# A nanobody against adenosylmethionine decarboxylase

Target, adenosylmethionine decarboxylase: MFGPHLTLDLSECNPRKLSDLTYIYNLLDELPDVIGMHKITPPYTFVYRPTHNPGEWGISGFVIIAESHVSIHTFPDNGHAFVDIFSCKQFDLHKAMNFVVSSLEARRADKKISGRGKEYPREIESAREIVARSRPTLRH

Starting nanobody (VHH): QLQLVESGGGLVQAGGSMRLSCAASGTIIDTRMGWHRQAPGKQRELVAKIVGDVPLYDDSVKGRFTISRDNTKNTVYLQMNSLKVEDTAVYYCAAKDLFSSEPDYWGQGTQVTVSS

Computed backbone of the complex, before any changes:
């Protein structure tokens, strides 16, 4: 497995926090420290205001970590937020989730944890072995 | 307004221990309290902070210092063990409102002097 991917669907969040650009920036700026990862750039955050669904306005943002990322999309009028955390390295999934949930004061959180690159080897020897075993199976 | 009052500083021998306290006299709006220090002739630097429920430390103090918080008393502590002469500084408590990009509130500082 290359690395974990944590996705969080948050409900009944604090709308003041969801609607504050500086607050969301600070959340993205601090989350890598919480999970022991180093940012390679500052966070980028912006307000999104769709013309066709104005009640679906919110804040979008991301921060890039070496071979990793965190992203967030908020919907203040609905009290919802969506947070993605992917890393090439293992990280404490509970610590990450607890930090985001408490920071946004979400009353409900639906999480999904997946492994990315389950067949992605980290050494050349393993890569050769996996490819050889996989090719006969797939051809059938 | 939030006001921060540090206590617990003083003189201590190298290898010794000391505990600093920072009492907040107002409503704590966020969870980003921490400790900074300023040695003579140097700029103020972060020592430790609590981000949510996660303590974070400067590399120079990891394993020797412990930050903790008592939410019922609006108080943050810095336990300093295995003190070195290099730890001599004025220690400042700081609190950050997460609706601001910098610490908004500072204590007056408490002197810590580590003698050899």
């Amino acid at each position: 497995m290359f690395g974990p991917h944590l996705t969080l669907d948050l409900s009944e969040c604090n709308p003041r926090k969801l609607s504050d650009l500086t607050y969301i920036y600070n959340l993205l700026d601090e989350l890598p420290d919480v999970i022991g990862m180093h940012k390679i750039t500052p966070p980028y955050t912006f307000v999104y205001r769709p013309t066709h669904n104005p009640g679906e306005w919110g804040i979008s943002g991301f921060v890039i970590i070496a071979e990793s990322h965190v992203s967030i999309h908020t919907f203040p009028d609905n009290g919802h937020a969506f947070v993605d955390i992917f890393s090439c390295k293992q990280f404490d999934l509970h610590k990450a989730m607890n930090f985001v949930v408490s920071s946004l004061e979400a009353r409900r959180a639906d999480k999904k944890i997946s492994g990315r690159g389950k067949e992605y080897p980290r050494e050349i020897e393993s890569a050769r072995e996996i490819v050889a075993r996989s090719r006969p199976t797939l051809r059938h | 307004q939030l006001q921060l009052v540090e206590s617990g500083g003083g003189l201590v021998q190298a290898g010794g221990s000391m505990r600093l306290s920072c009492a907040a006299s107002g409503t704590i709006i966020d969870t980003r309290m921490g400790w900074h220090r300023q040695a003579p002739g140097k700029q103020r630097e972060l020592v430790a902070k609590i981000v949510g429920d996660v303590p974070l430390y400067d590399d120079s103090v990891k394993g020797r210092f412990t930050i903790s918080r008592d939410n019922t008393k609006n108080t943050v502590y810095l336990q300093m063990n295995s003190l070195k002469v290099e730890d001599t500084a004025v220690y400042y408590c700081a609190a950050k409102d997460l609706f601001s990009s910098e610490p908004d509130y500072w204590g007056q500082g408490t002197q810590v002097t580590v003698s050899s």

The site is mostly helical. From CDR1, binder R32 pairs with target E30. In CDR2, binder V51, V54 and L56 cover target E30, D33, V34, K95 and F99. In CDR3, binder L98 and F99 meet target R16, K17, D20, Y23 and N26. Numbering is sequential along each chain and follows no antibody scheme.

All structures and outcomes here are computed rather than measured, with each verdict resting on a predicted interface. Each step makes a substitution in the reference, the best design so far.

## CDR1, CDR3 and the surface around target E30

Q: Binder R32 in CDR1 lies against target E30 and forms a salt bridge with it. What does R32->E do?

A: The variant comes out far behind in the prediction, so the starting design remains the reference. No reliable bound arrangement emerges, probably because two repelling carboxylates replace an attractive pair.

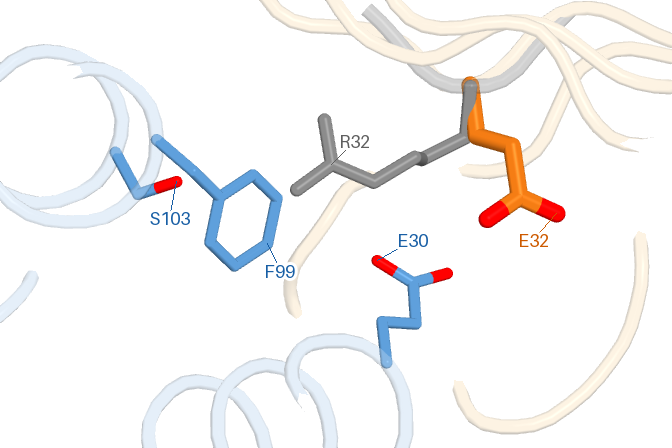
R32->E overlaid on the reference pose, with the old side chain gray, the new one orange, and target E30, F99 and S103 blue. These views use one predicted model apiece and draw its polar contacts as dashes; a bond that most other predictions lack is treated as absent in the text.

Q: Binder P103 in CDR3 has no consistent contact with the target. How does P103->G fare?

A: It comes out far ahead in the prediction and becomes the reference. Glycine has no consistent contact either, but binder K49 now rests against target D33. Removing proline's rigid ring may let the loop relax and the nanobody seat differently.

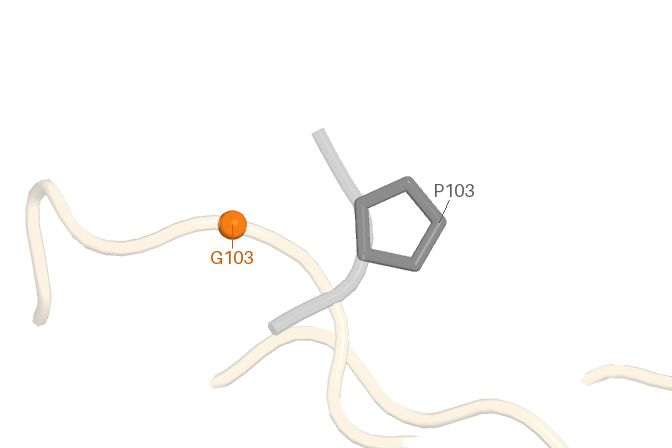
P103->G with the old binder overlaid on the new pose and no target residue near enough to draw.

Q: Binder L98 in CDR3 touches target Y23 and N26, and its backbone hydrogen-bonds to N26. What follows from L98->I?

A: The prediction puts it far behind, and leucine stays. The binder cannot be placed with confidence. Isoleucine is similarly hydrophobic but branches nearer the backbone, which suggests that shape matters here.

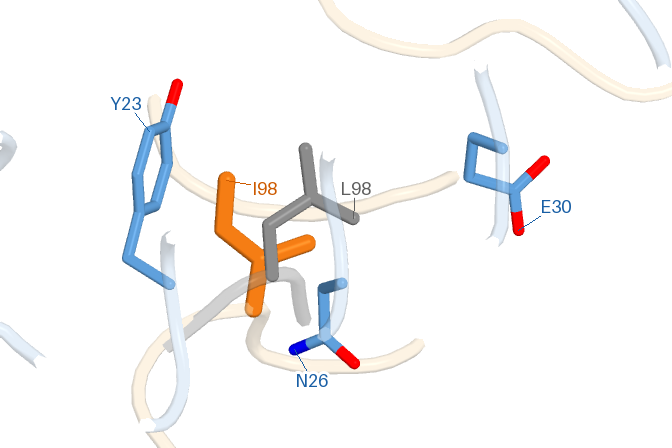
L98->I beside target Y23, N26 and E30.

Q: Binder R32 still touches target E30 and pairs with its charge. What about R32->Y?

A: This step lands far behind in the prediction and is dropped. The modelled placement is uncertain. Neither tyrosine nor glutamate can replace arginine, so the positive charge facing target E30 is probably important.

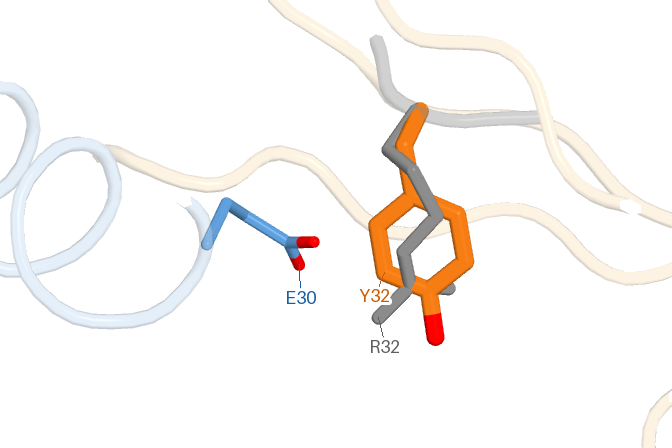
R32->Y overlaid on the reference pose, with target E30.

## CDR2 positions 49 and 53

Q: Binder K49 forms salt bridges with target E30 and D33 and leans on D33. How does K49->Q compare?

A: It falls far behind in the prediction, so lysine is kept. No dependable pose appears. Glutamine can hydrogen-bond, but being neutral it likely cannot stand in for a cation between these acidic residues.

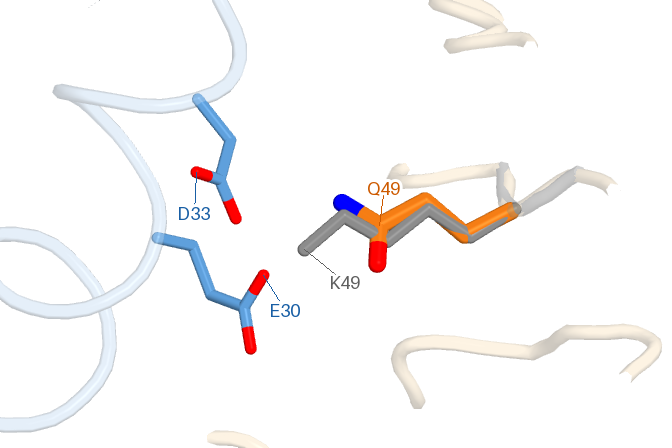
K49->Q overlaid on the reference pose, with target E30 and D33.

Q: Binder D53 makes no regular contact with the target. What happens with D53->G?

A: The variant comes out ahead in the prediction, and the reference now carries P103->G + D53->G. Glycine also lacks a regular partner, so contacts do not explain the gain. An easier loop turn or the removal of a negative charge might contribute.

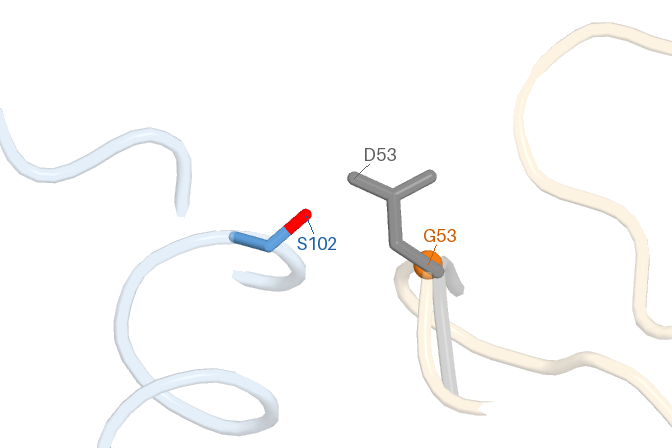
D53->G near target S102.

## CDR3 and CDR1 around target K17 and Y23

Q: Binder F99 in CDR3 nestles among target R16, K17, D20 and Y23. Where does F99->L leave the design?

A: Far behind in the prediction, and phenylalanine stays. Leucine reaches only target Y23. The broad aromatic ring seems to span a surface that a smaller aliphatic group cannot.

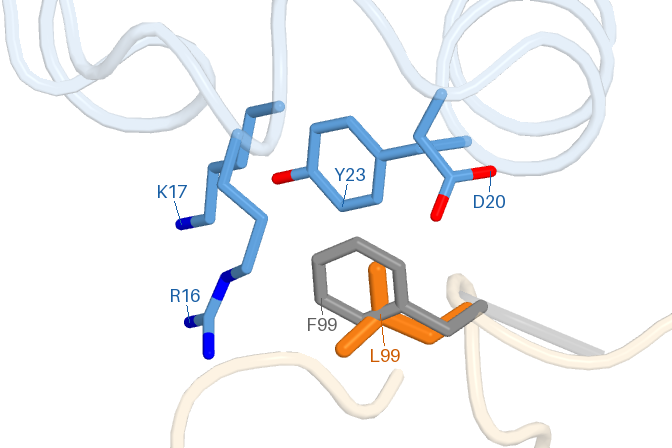
Binder F99->L with target R16, K17, D20 and Y23.

Q: Binder S100 in CDR3 hydrogen-bonds to target N26 through its backbone. What is the effect of S100->G?

A: It comes out behind in the prediction and is set aside. The hydrogen bond survives, leaving no explanation in the contacts. Glycine may loosen a segment that benefits from holding its shape.

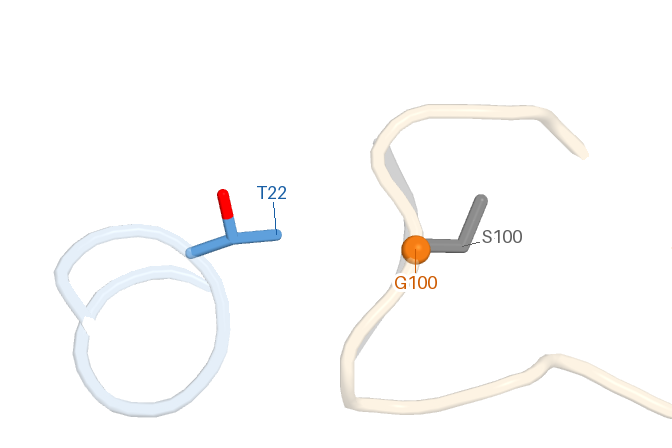
S100->G near target T22.

Q: Binder D30 in CDR1 forms a salt bridge with target K17 but also sits near the like charge of target E105. How does D30->G turn out?

A: The prediction places it behind the reference, which keeps aspartate. Glycine has no lasting target contact. The salt bridge apparently outweighs any repulsion from target E105.

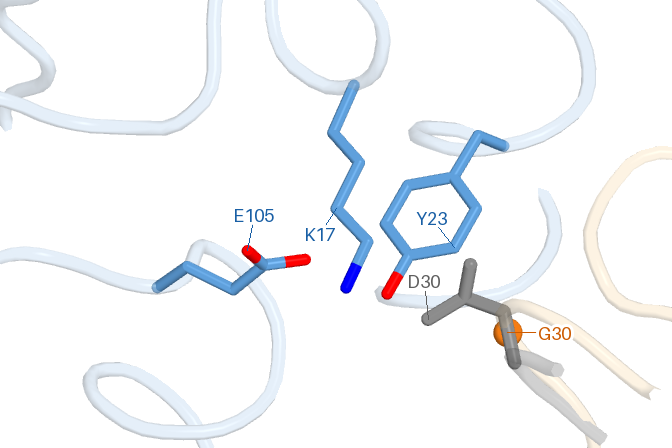
D30->G with target K17, Y23 and E105.

## Side chains near target V34 and Y23

Q: Binder V54 in CDR2 rests against target K95 and F99. What does V54->D bring?

A: The design drops far behind in the prediction, so valine remains. Aspartate only grazes target K95, and binder K49 loses its packing against target D33. Although lysine offers a positive charge, this spot probably favors nonpolar contact with its hydrocarbon stem and the neighboring ring.

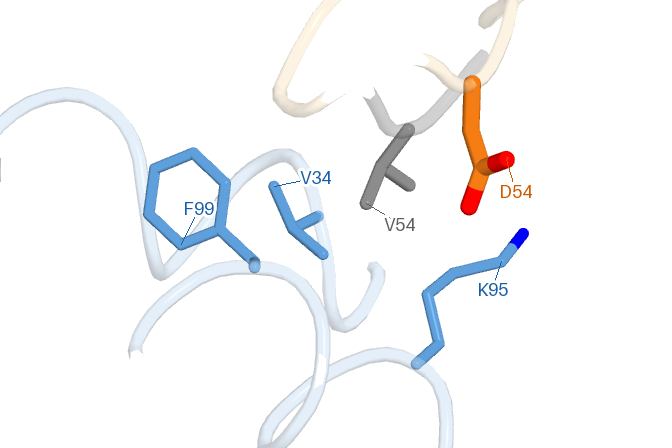
V54->D with target V34, K95 and F99.

Q: Binder L98 in CDR3 lies against target Y23 and N26, with a backbone hydrogen bond to N26. How does L98->S do?

A: It finishes far behind in the prediction and is discarded. Serine keeps the hydrogen bond and the Y23 contact but loses the packing against N26. Together with the isoleucine result, this suggests that both leucine's bulk and its shape count.

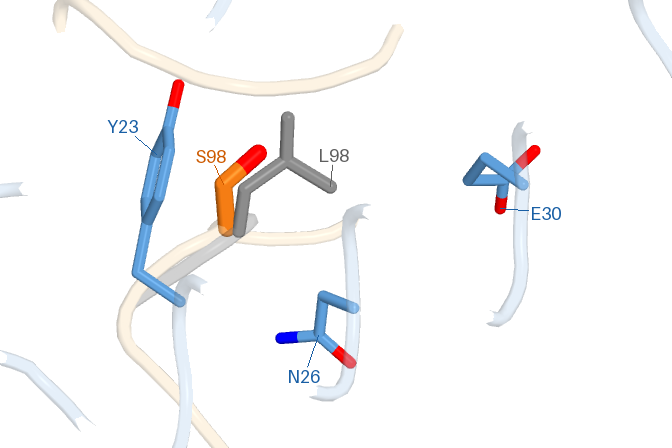
L98->S with target Y23, N26 and E30.

Q: Binder L56 in CDR2 touches target D33 and V34. What comes of L56->G?

A: The two designs come out about level in the prediction, and the reference keeps leucine. Glycine gives up those contacts, while binder V54 picks up target V34, which may compensate.

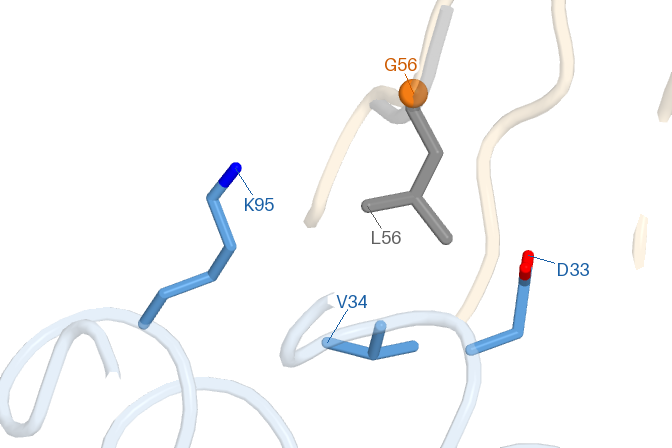
L56->G with target D33, V34 and K95.

Q: Binder D30 in CDR1 pairs with target K17, close to target E105. What does D30->V change?

A: The variant trails far behind in the prediction, and aspartate stays. No convincing bound pose forms. Like glycine, valine cannot make the salt bridge, and its branched, nonpolar side chain may be an added burden among charged neighbors.

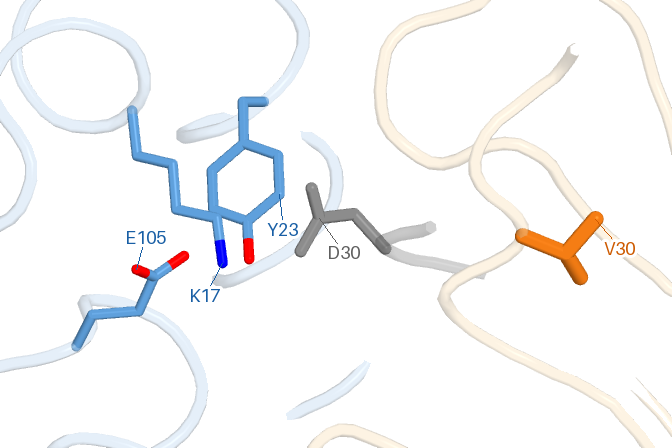
D30->V overlaid on the reference pose, with target K17, Y23 and E105.

## CDR2 beside target S102

Q: Binder G52 makes a backbone hydrogen bond to target S102. How does G52->E compare with the reference?

A: It comes out far behind in the prediction and is not kept. Glutamate touches target F99, S102 and S103 and hydrogen-bonds to S102. However, packing is lost between binder K49 and target D33, and between binder V54 and target F99. Accommodating a long, charged side chain may pull the rest of CDR2 out of position.

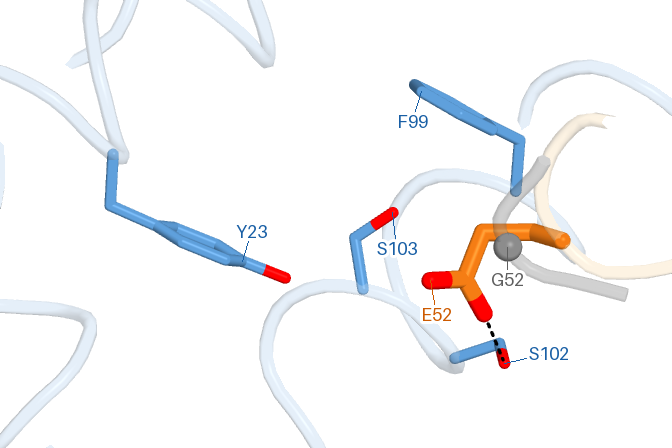
G52->E with target Y23, F99, S102 and S103.

Q: Starting again from binder G52 and its backbone hydrogen bond to target S102, what does G52->P do?

A: This variant moves ahead in the prediction and becomes the reference. Proline gives up the hydrogen bond but lies against target F99, S102 and S103. Binder V54 gains target V34, while binder L98 loses its packing against target N26. The compact, uncharged ring may fill the space and steady the loop without dislodging its CDR2 neighbors.

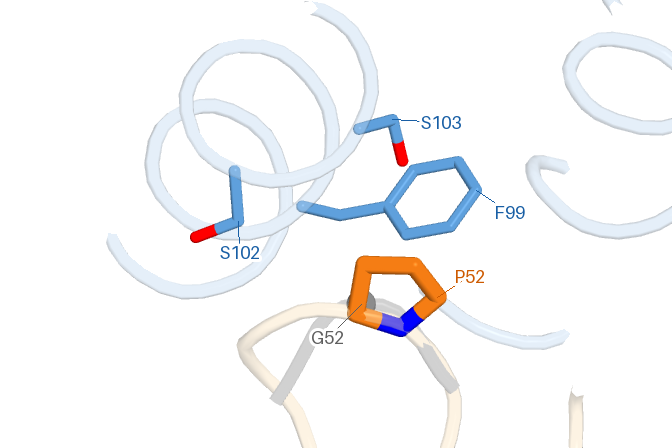
G52->P with target F99, S102 and S103.

## The whole interface

The best design overall carries G52->P + D53->G + P103->G. It comes out far ahead of the start in the prediction, with a confidently modelled interface.

Final nanobody: QLQLVESGGGLVQAGGSMRLSCAASGTIIDTRMGWHRQAPGKQRELVAKIVPGVPLYDDSVKGRFTISRDNTKNTVYLQMNSLKVEDTAVYYCAAKDLFSSEGDYWGQGTQVTVSS

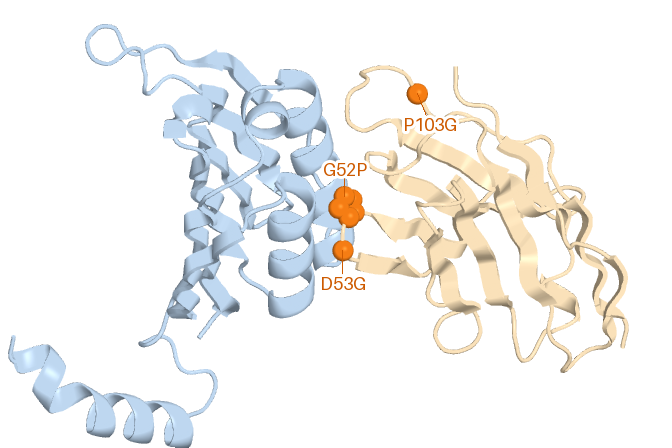
The final complex, with the target pale blue, the binder pale orange and the side chains that differ from the start as orange spheres.

The predictions favor a binder that matches this target's charges: positive side chains at binder 32 and 49 facing the acidic patch of target E30 and D33, and aspartate at binder 30 facing target K17. Around target Y23, they favor leucine at binder 98 and an aromatic ring at 99, with serine preferred to glycine at 100. Near target F99, they favor compact nonpolar residues, namely proline at binder 52 and valine at 54. Glycine suits binder 53 and 103, which lack consistent target contacts, and the side chain at 56 appears dispensable.

The predictions argue against removing or reversing the paired charges, putting acidic side chains at binder 52 or 54, and shrinking or reshaping the hydrophobic side chains at binder 98 and 99.